Design review of a minibinder against [ribosomal protein bS18]-alanine N-acetyltransferase

Target sequence, from Alphaproteobacteria: MASAHAQAFDTPWDETDFEDLLEGIGVFGFLVRAEDPAGVLICRTMAGEAEILTVGVAPWARRQGIGQALMTAAIGVAREAGAQAMFLEVDVANDGALALYERLGFARAGLRRAYYDRGANGRADALVMRLDLTSGPD

Starting binder, 69 residues: RNRYRELFSEGAYILIFPIPTDGRRYEVELRQVSEDVLMAYAERLDDERVRRLLKGAARALGFELRFAQ

Structure prediction before any mutation:
Amino acid sequence: MASAHAQAFDTPWDETDFEDLLEGIGVFGFLVRAEDPAGVLICRTMAGEAEILTVGVAPWARRQGIGQALMTAAIGVAREAGAQAMFLEVDVANDGALALYERLGFARAGLRRAYYDRGANGRADALVMRLDLTSGPD
Amino acid sequence: RNRYRELFSEGAYILIFPIPTDGRRYEVELRQVSEDVLMAYAERLDDERVRRLLKGAARALGFELRFAQ
Repeated sequence: MASAHAQAFDTPWDETDFEDLLEGIGVFGFLVRAEDPAGVLICRTMAGEAEILTVGVAPWARRQGIGQALMTAAIGVAREAGAQAMFLEVDVANDGALALYERLGFARAGLRRAYYDRGANGRADALVMRLDLTSGPD
Repeated sequence: RNRYRELFSEGAYILIFPIPTDGRRYEVELRQVSEDVLMAYAERLDDERVRRLLKGAARALGFELRFAQ
């Protein structure tokens, strides 16, 4: 399962990697581009659920609200597609991403221990987060 | 305020590959053409379901979406 940590643009852009992800059923993507790619998001909607497969902002483009824009757009598509919830997985140590997701209304829904294998940095846990997409009366 | 207006006013673009459940692949460019409007540019985007998905994205960002034909 792809994770939603902010690493898509820590390496050079590779259209082939995105094309492989975009071949999946129910998959859609957003790319924010100035002169160069600044941010990317790939999401899948299936069986009434949505899952963020990847989201990332280039280091040079951070702090401009691109991550929030990408997530907001994906939430809009998922709602329109009839998804009832959106899920993502994020490194528990990624405070910036956690803050963004909580600001968007994601709540902590689970933990996957030792999910990310980082070699010399050991294993990192993945936090599963869930956003309710049904506009209930609160 | 809709902070996304500042993000897109400098020529930022959204390139979309919405893949509907029928397996078709669409490439759509979204460009801000006024303070509150995004314009969608695409070849052969006549699938009303995909158009509604794109409107959902634009609405969430605080824009009205229109389609260039």

The site combined a target strand running through Gly29, Phe30, Leu31 and Arg33 with a helix face extending from Ile66 to Ala81. The binder's first strand paired with the target strand through backbone hydrogen bonds, from binder Tyr13, Leu15 and Phe17 to target Arg33, Leu31 and Gly29 respectively. The binder's two helices lay against the target helix. All structures and outcomes described here were predicted by a model, and none was measured in an experiment.

Step 1. I14R+R59V+A60L made the binder far less likely to bind than the start, by the model. No reliable complex was predicted. Binder Ile14, on the first strand, had covered target Phe30, while Arg59 and Ala60, on the second helix, had met target Glu80 and Thr72. A charge against the aromatic ring or the lost Arg59 salt bridge could have been responsible.

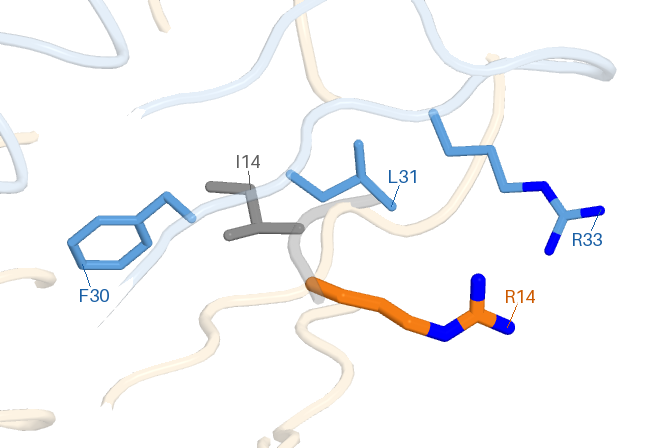
I14R overlaid on the earlier pose, with the old side chain gray, the new one orange, and target Phe30, Leu31 and Arg33 blue. The close-ups each come from a single predicted structure, whose polar contacts are dashed; a bond that most other predictions lack is treated as absent in the text.

Step 2. With A12R+I16V+P20K, the model rated binding far more likely, and this became the running best. Binder Ile16 had rested on target Phe30, whereas Val16 packed against target Leu31 and bonded to its backbone. The strand pairing had thus slipped by one residue, placing binder Leu15 and Phe17 on target Phe30. Binder Lys20 reached target Glu23, loop residue Arg12 only grazed the surface, and binder Arg59 lost its salt bridge. The new register plausibly explained the gain, though no single edit could be credited.

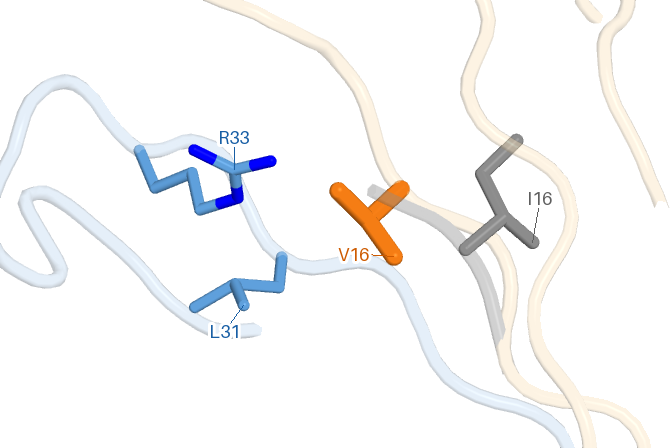
I16V beside target Leu31 and Arg33, with the old binder overlaid on the new pose.

Step 3. R3Q+Y4F+L15R was predicted less likely to bind than the running best. On the binder's first helix, Gln3 gained a hydrogen bond to target Gln68, while Phe4 kept the tyrosine's packing without its hydrogen bonds. Binder Arg15 left target Phe30, formed a salt bridge with target Glu15 and paired with target Leu31, suggesting a return to the starting register.

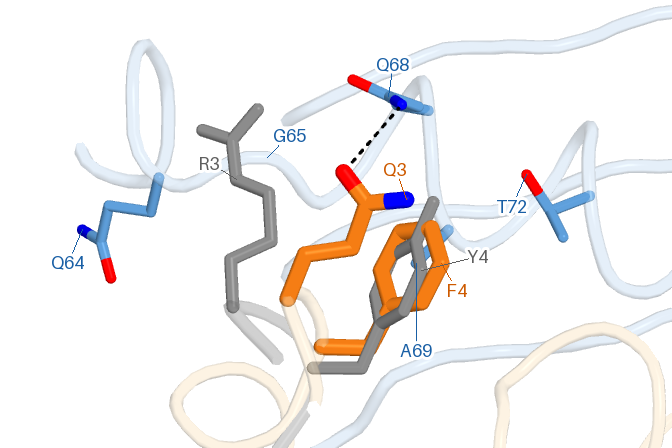
Y4F and R3Q near target Gln68, Ala69 and Thr72.

Step 4. After F17V+R25M+R31N, binding was far less likely by the model, which could not place the binder with confidence. Binder Phe17 had lain against target Phe28 and Phe30, a surface valine would cover poorly. The two arginines on the binder's second strand had offered little favorable contact, so the missing ring was the likeliest cause.

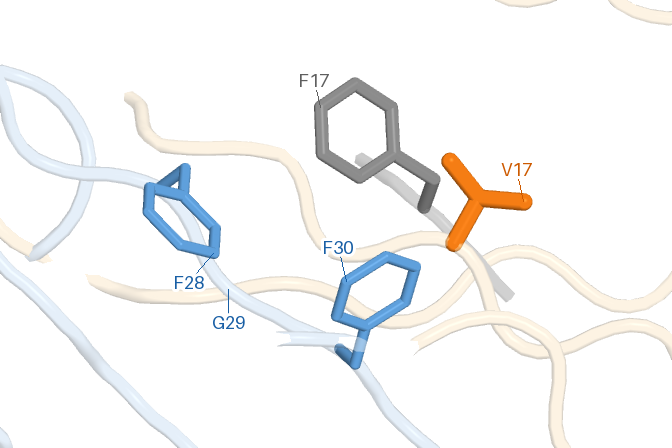
F17V overlaid on the earlier pose, with target Phe28, Gly29 and Phe30.

Step 5. L7M+L53R left the design far less likely to bind in the prediction, with no dependable pose. Binder Leu7 had touched target Ile66, and Leu53, on the binder's second helix, had sat against target Val77, Glu80 and Ala81. Arginine may have suited that largely nonpolar patch poorly despite the nearby acid, but the edits were not separated.

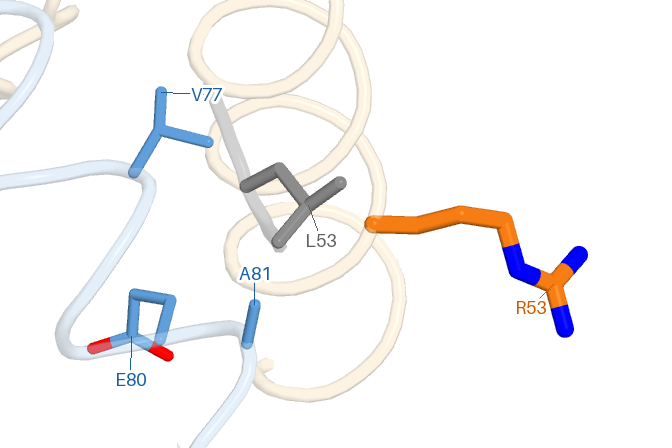
L53R overlaid on the earlier pose, with target Val77, Glu80 and Ala81.

Step 6. The model judged L15Y+R49N+L53S far less likely to bind. Binder Tyr15 gave up target Phe30 and paired with target Leu31, as in the starting register. The small, polar Ser53 retained only target Val77 of the leucine's partners, and binder position 49 had hardly been in contact. Both leucine replacements probably cost hydrophobic packing.

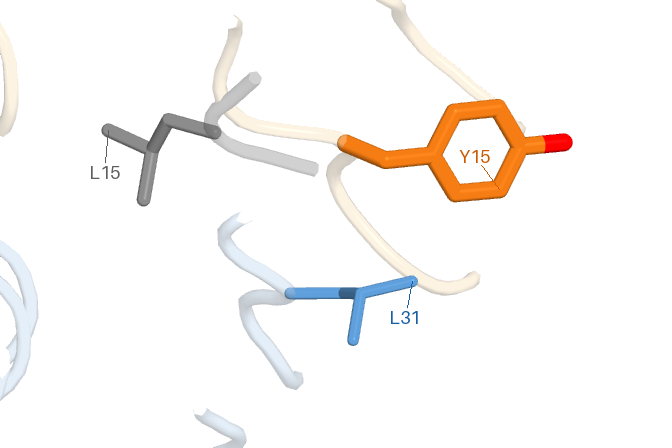
L15Y beside target Leu31, with the old binder overlaid on the new pose.

Step 7. L15V+A60Y came out far less likely to bind, by the model. Binder Tyr60 extended beyond target Thr72 to Ile75, Gly76 and Arg79, hydrogen bonding to the last. Binder Val15, however, traded target Phe30 for the backbone of target Leu31, hinting that hydrophobicity alone at position 15 did not hold the register.

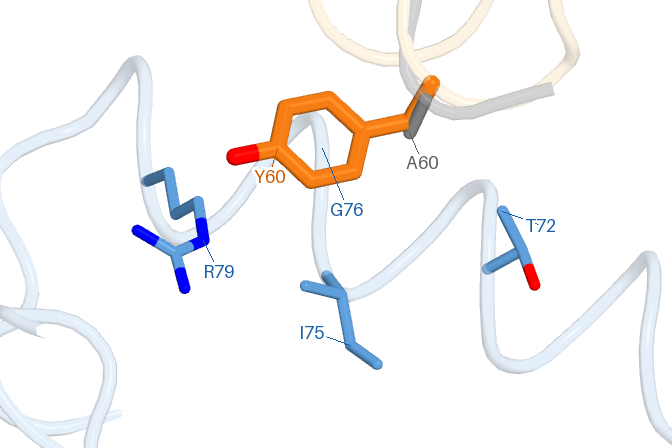
A60Y with target Thr72, Ile75, Gly76 and Arg79.

Step 8. L15P+R25P made predicted binding far less likely, and no credible complex emerged. Binder Leu15 had covered target Phe30, while binder Arg25 had only brushed target Glu19. Proline lacks a backbone amide hydrogen and restricts the chain, so either edit could have disrupted the binder's sheet.

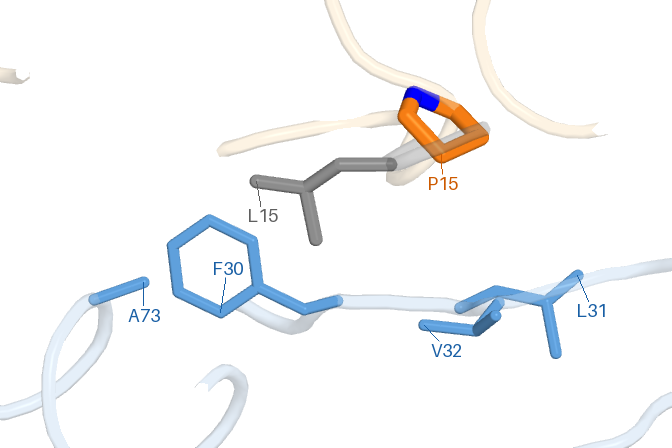
L15P with target Phe30, Leu31, Val32 and Ala73.

Step 9. With L15Y+A60H, the design was far less likely to bind according to the model. Binder His60 added contacts, including a hydrogen bond to target Arg79, but binder Tyr15 again moved from target Phe30 to pair with Leu31. Every replacement of Leu15 had accompanied a setback, which implicated that position even though it was never edited alone.

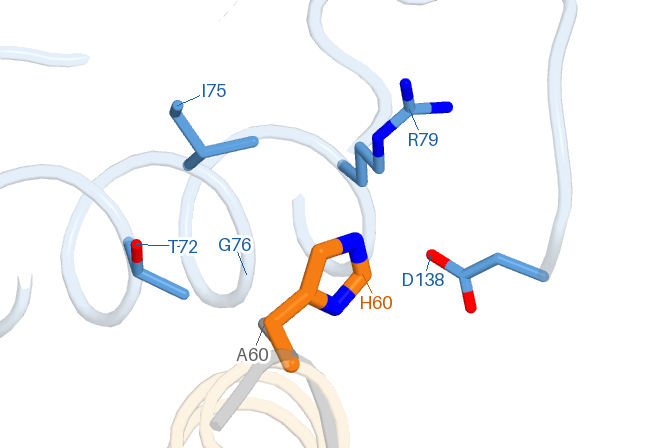
A60H with target Thr72, Gly76, Arg79 and Asp138.

Step 10. R3Q+F8M lowered the modelled likelihood of binding. On the binder's first helix, Gln3 hydrogen bonded to target Gln68, and Met8 lost the phenylalanine's faint contact with target Ala69. These small changes did not explain the decline.

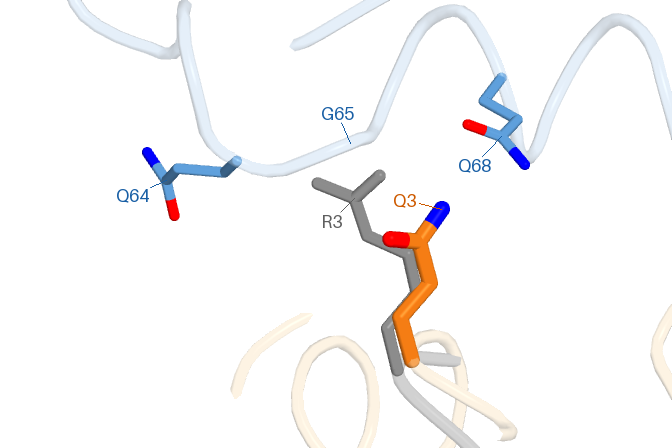
R3Q near target Gln64, Gly65 and Gln68.

Step 11. R3P+Y13F+A60E was about as likely to bind as the running best, by the model, and was not kept. In the binder's loop, Phe13 lost the hydrogen bond to target Gln64 but stayed in the pocket of target Val32, Ala34, Ala38, Trp60, Gln64 and Ile66. Binder Glu60 formed a salt bridge with target Arg79, and binder Pro3 made no lasting contact. The ring at position 13 appeared to matter more than its hydroxyl.

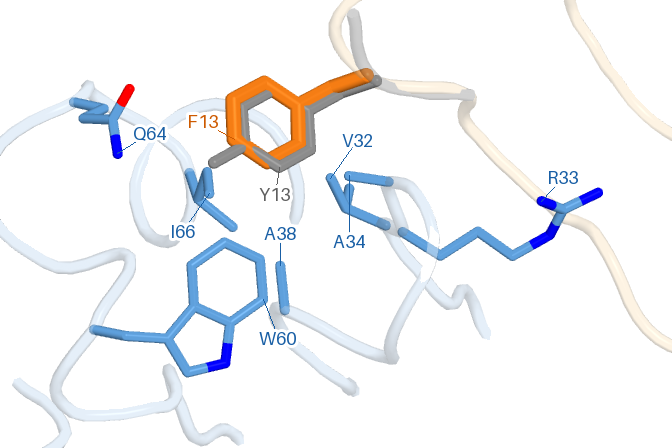
Y13F among target Val32, Ala34, Ala38, Trp60, Gln64 and Ile66.

Step 12. V16I+K20R left the predicted chance of binding essentially unchanged. Binder Ile16 kept the backbone bond to target Leu31 and also touched Arg33, while binder Arg20 formed a salt bridge with target Glu23. Since restoring isoleucine preserved the new register, valine was apparently not required for it.

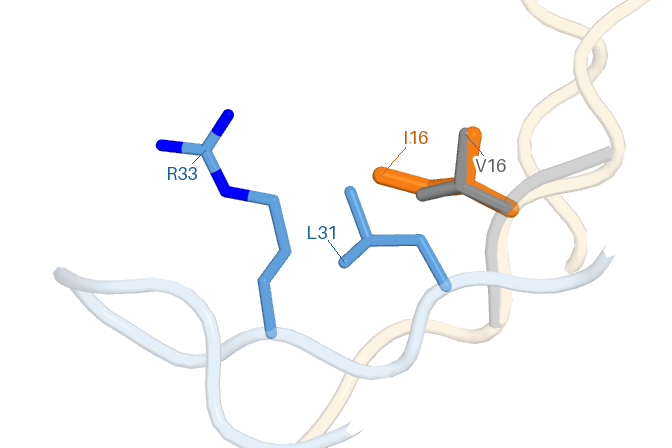
V16I beside target Leu31 and Arg33.

Step 13. P18L+E27R was more likely to bind, by the model, and became the running best. Binder Pro18 had leaned on target Leu22; Leu18 instead packed against target Phe18 and made a backbone hydrogen bond with target Gly29. Binder Phe17 also reached target Val77. Replacing proline freed a backbone amide, and the longer strand pairing probably drove the gain, since binder Arg27 merely brought a like charge near target Arg33. Neither edit was tested alone.

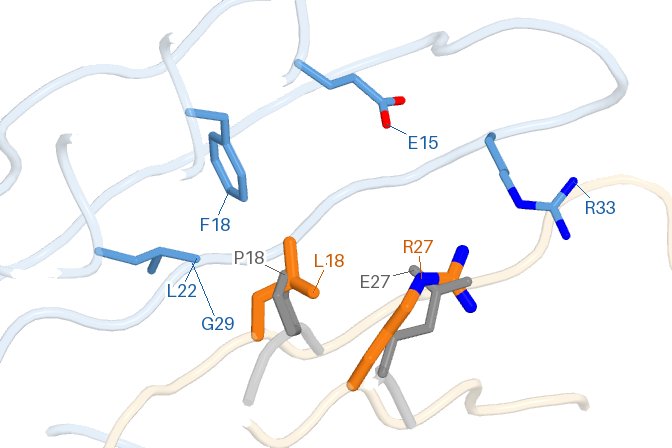
P18L and E27R with target Phe18, Leu22, Gly29 and Arg33.

Step 14. R12E+A60Q was predicted to be about as likely to bind as the new running best. Binder Glu12 lost the arginine's hydrogen bond to target Gln64, while binder Gln60 spread across target Thr72, Ile75 and Gly76. Either both positions were tolerant or their effects cancelled.

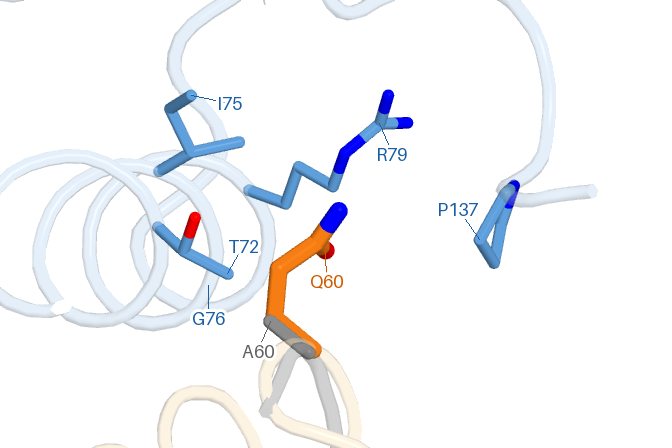
A60Q with target Thr72, Ile75, Gly76 and Arg79.

Step 15. Y4N+I14N made binding neither more nor less likely in the model. Binder Asn4 gave up the tyrosine's packing and hydrogen bonds at target Gln68 and Thr72, although binder Phe8 settled onto target Ala69 and may have compensated. Binder Asn14 kept the bond to target Arg33, as expected for an interaction made by the backbone.

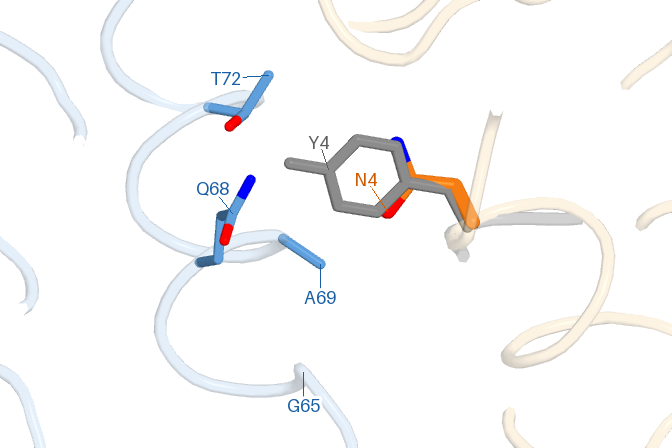
Y4N near target Gly65, Gln68, Ala69 and Thr72.

Step 16. With R3P+Y13F, the computed likelihood of binding held steady. Binder position 3 stayed clear of the target, and binder Phe13 again filled its pocket without bonding to target Gln64. Binder Leu18 lost touch with target Phe18, while binder Arg25 gained a salt bridge to target Glu23. The tyrosine hydroxyl again looked dispensable.

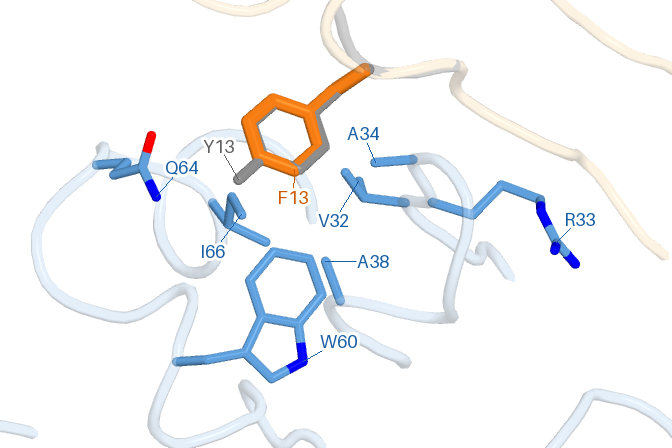
Y13F with target Val32, Ala34, Ala38, Trp60, Gln64 and Ile66.

Step 17. The model found I14W+A57G+A60Q about equally likely to bind. Binder Trp14 kept its backbone bond and added packing on target Arg33 and Ala34. On the binder's second helix, Gly57 lost the alanine's snug fit against target Phe30 and Ala73, while Gln60 hydrogen bonded to target Arg79. Binder Leu15 also lost its packing on target Phe30, suggesting that the earlier setbacks at position 15 involved more than this contact.

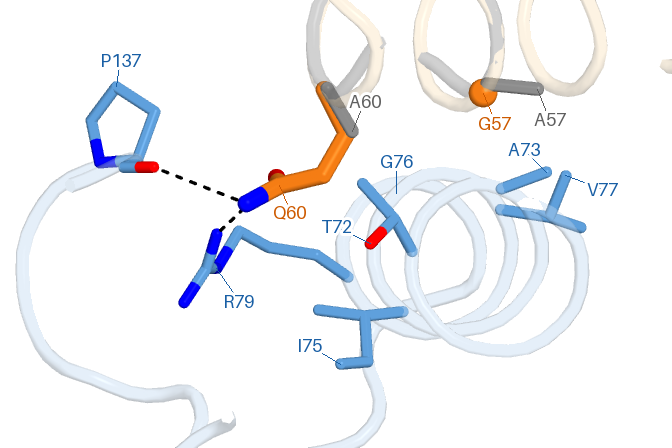
A60Q and A57G with target Thr72, Ala73, Gly76, Val77 and Arg79.

Step 18. L18M+R25W+R59Y brought no appreciable change in the predicted likelihood of binding. Binder Met18 retained the backbone bond to target Gly29 and lay against target Leu22 and Phe30. Binder Trp25 and Tyr59 exchanged salt bridges with target Glu19 and Glu80 for contacts with target Leu22 and Pro137, so those charge pairs seemed replaceable.

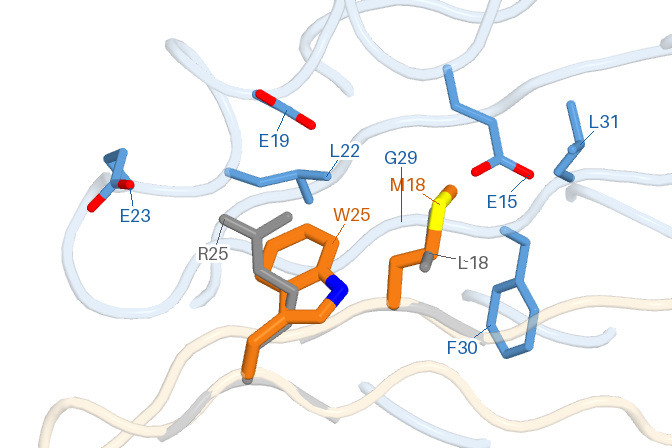
L18M and R25W with target Glu19, Leu22, Gly29 and Phe30.

Step 19. E6P+V16T+L18Y was, by the model, about as likely to bind as the running best. Binder position 6 remained out of contact, while Thr16 and Tyr18 preserved the backbone bonds to target Leu31 and Gly29, with the tyrosine lying against target Phe18 and Leu22. Leucine, methionine and tyrosine had all served at position 18, consistent with a mainly backbone role.

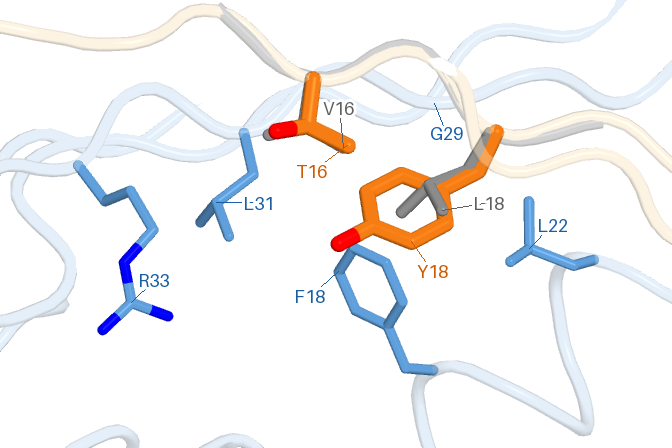
L18Y and V16T with target Phe18, Leu22, Gly29 and Leu31.

The best design overall came from step 13. It carried A12R+I16V+P20K and P18L+E27R, and the model rated it far more likely to bind than the start, with a confidently predicted interface.

Final sequence: RNRYRELFSEGRYILVFLIKTDGRRYRVELRQVSEDVLMAYAERLDDERVRRLLKGAARALGFELRFAQ

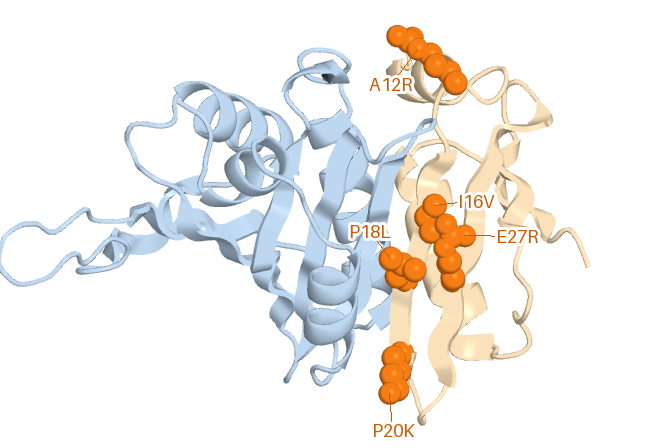
The final complex, with the target pale blue, the binder pale orange and side chains that differ from the start as orange spheres.

The predictions favored a binder strand whose positions 14, 16 and 18 paired with the backbone of target Arg33, Leu31 and Gly29. These positions accepted varied side chains, although only β-branched ones were tried at 16, and proline at 18 lacked the backbone bond. The intervening residues appeared more demanding: leucine at 15 and phenylalanine at 17, facing target Phe30. Around the strand, the favored designs kept an aromatic ring at binder position 13 in the pocket by target Trp60, and binder Leu53 against target Val77. Binder Ile19 and Leu61 also packed at the interface but were never varied.

The predictions argued against replacing binder Leu15, shrinking Phe17, making position 53 polar or putting proline in the pairing strand, though each lesson came from combined edits. Extra salt bridges and larger side chains at binder position 60 brought no evident gain, so preserving the strand register and its hydrophobic packing looked more valuable than adding contacts at the rim.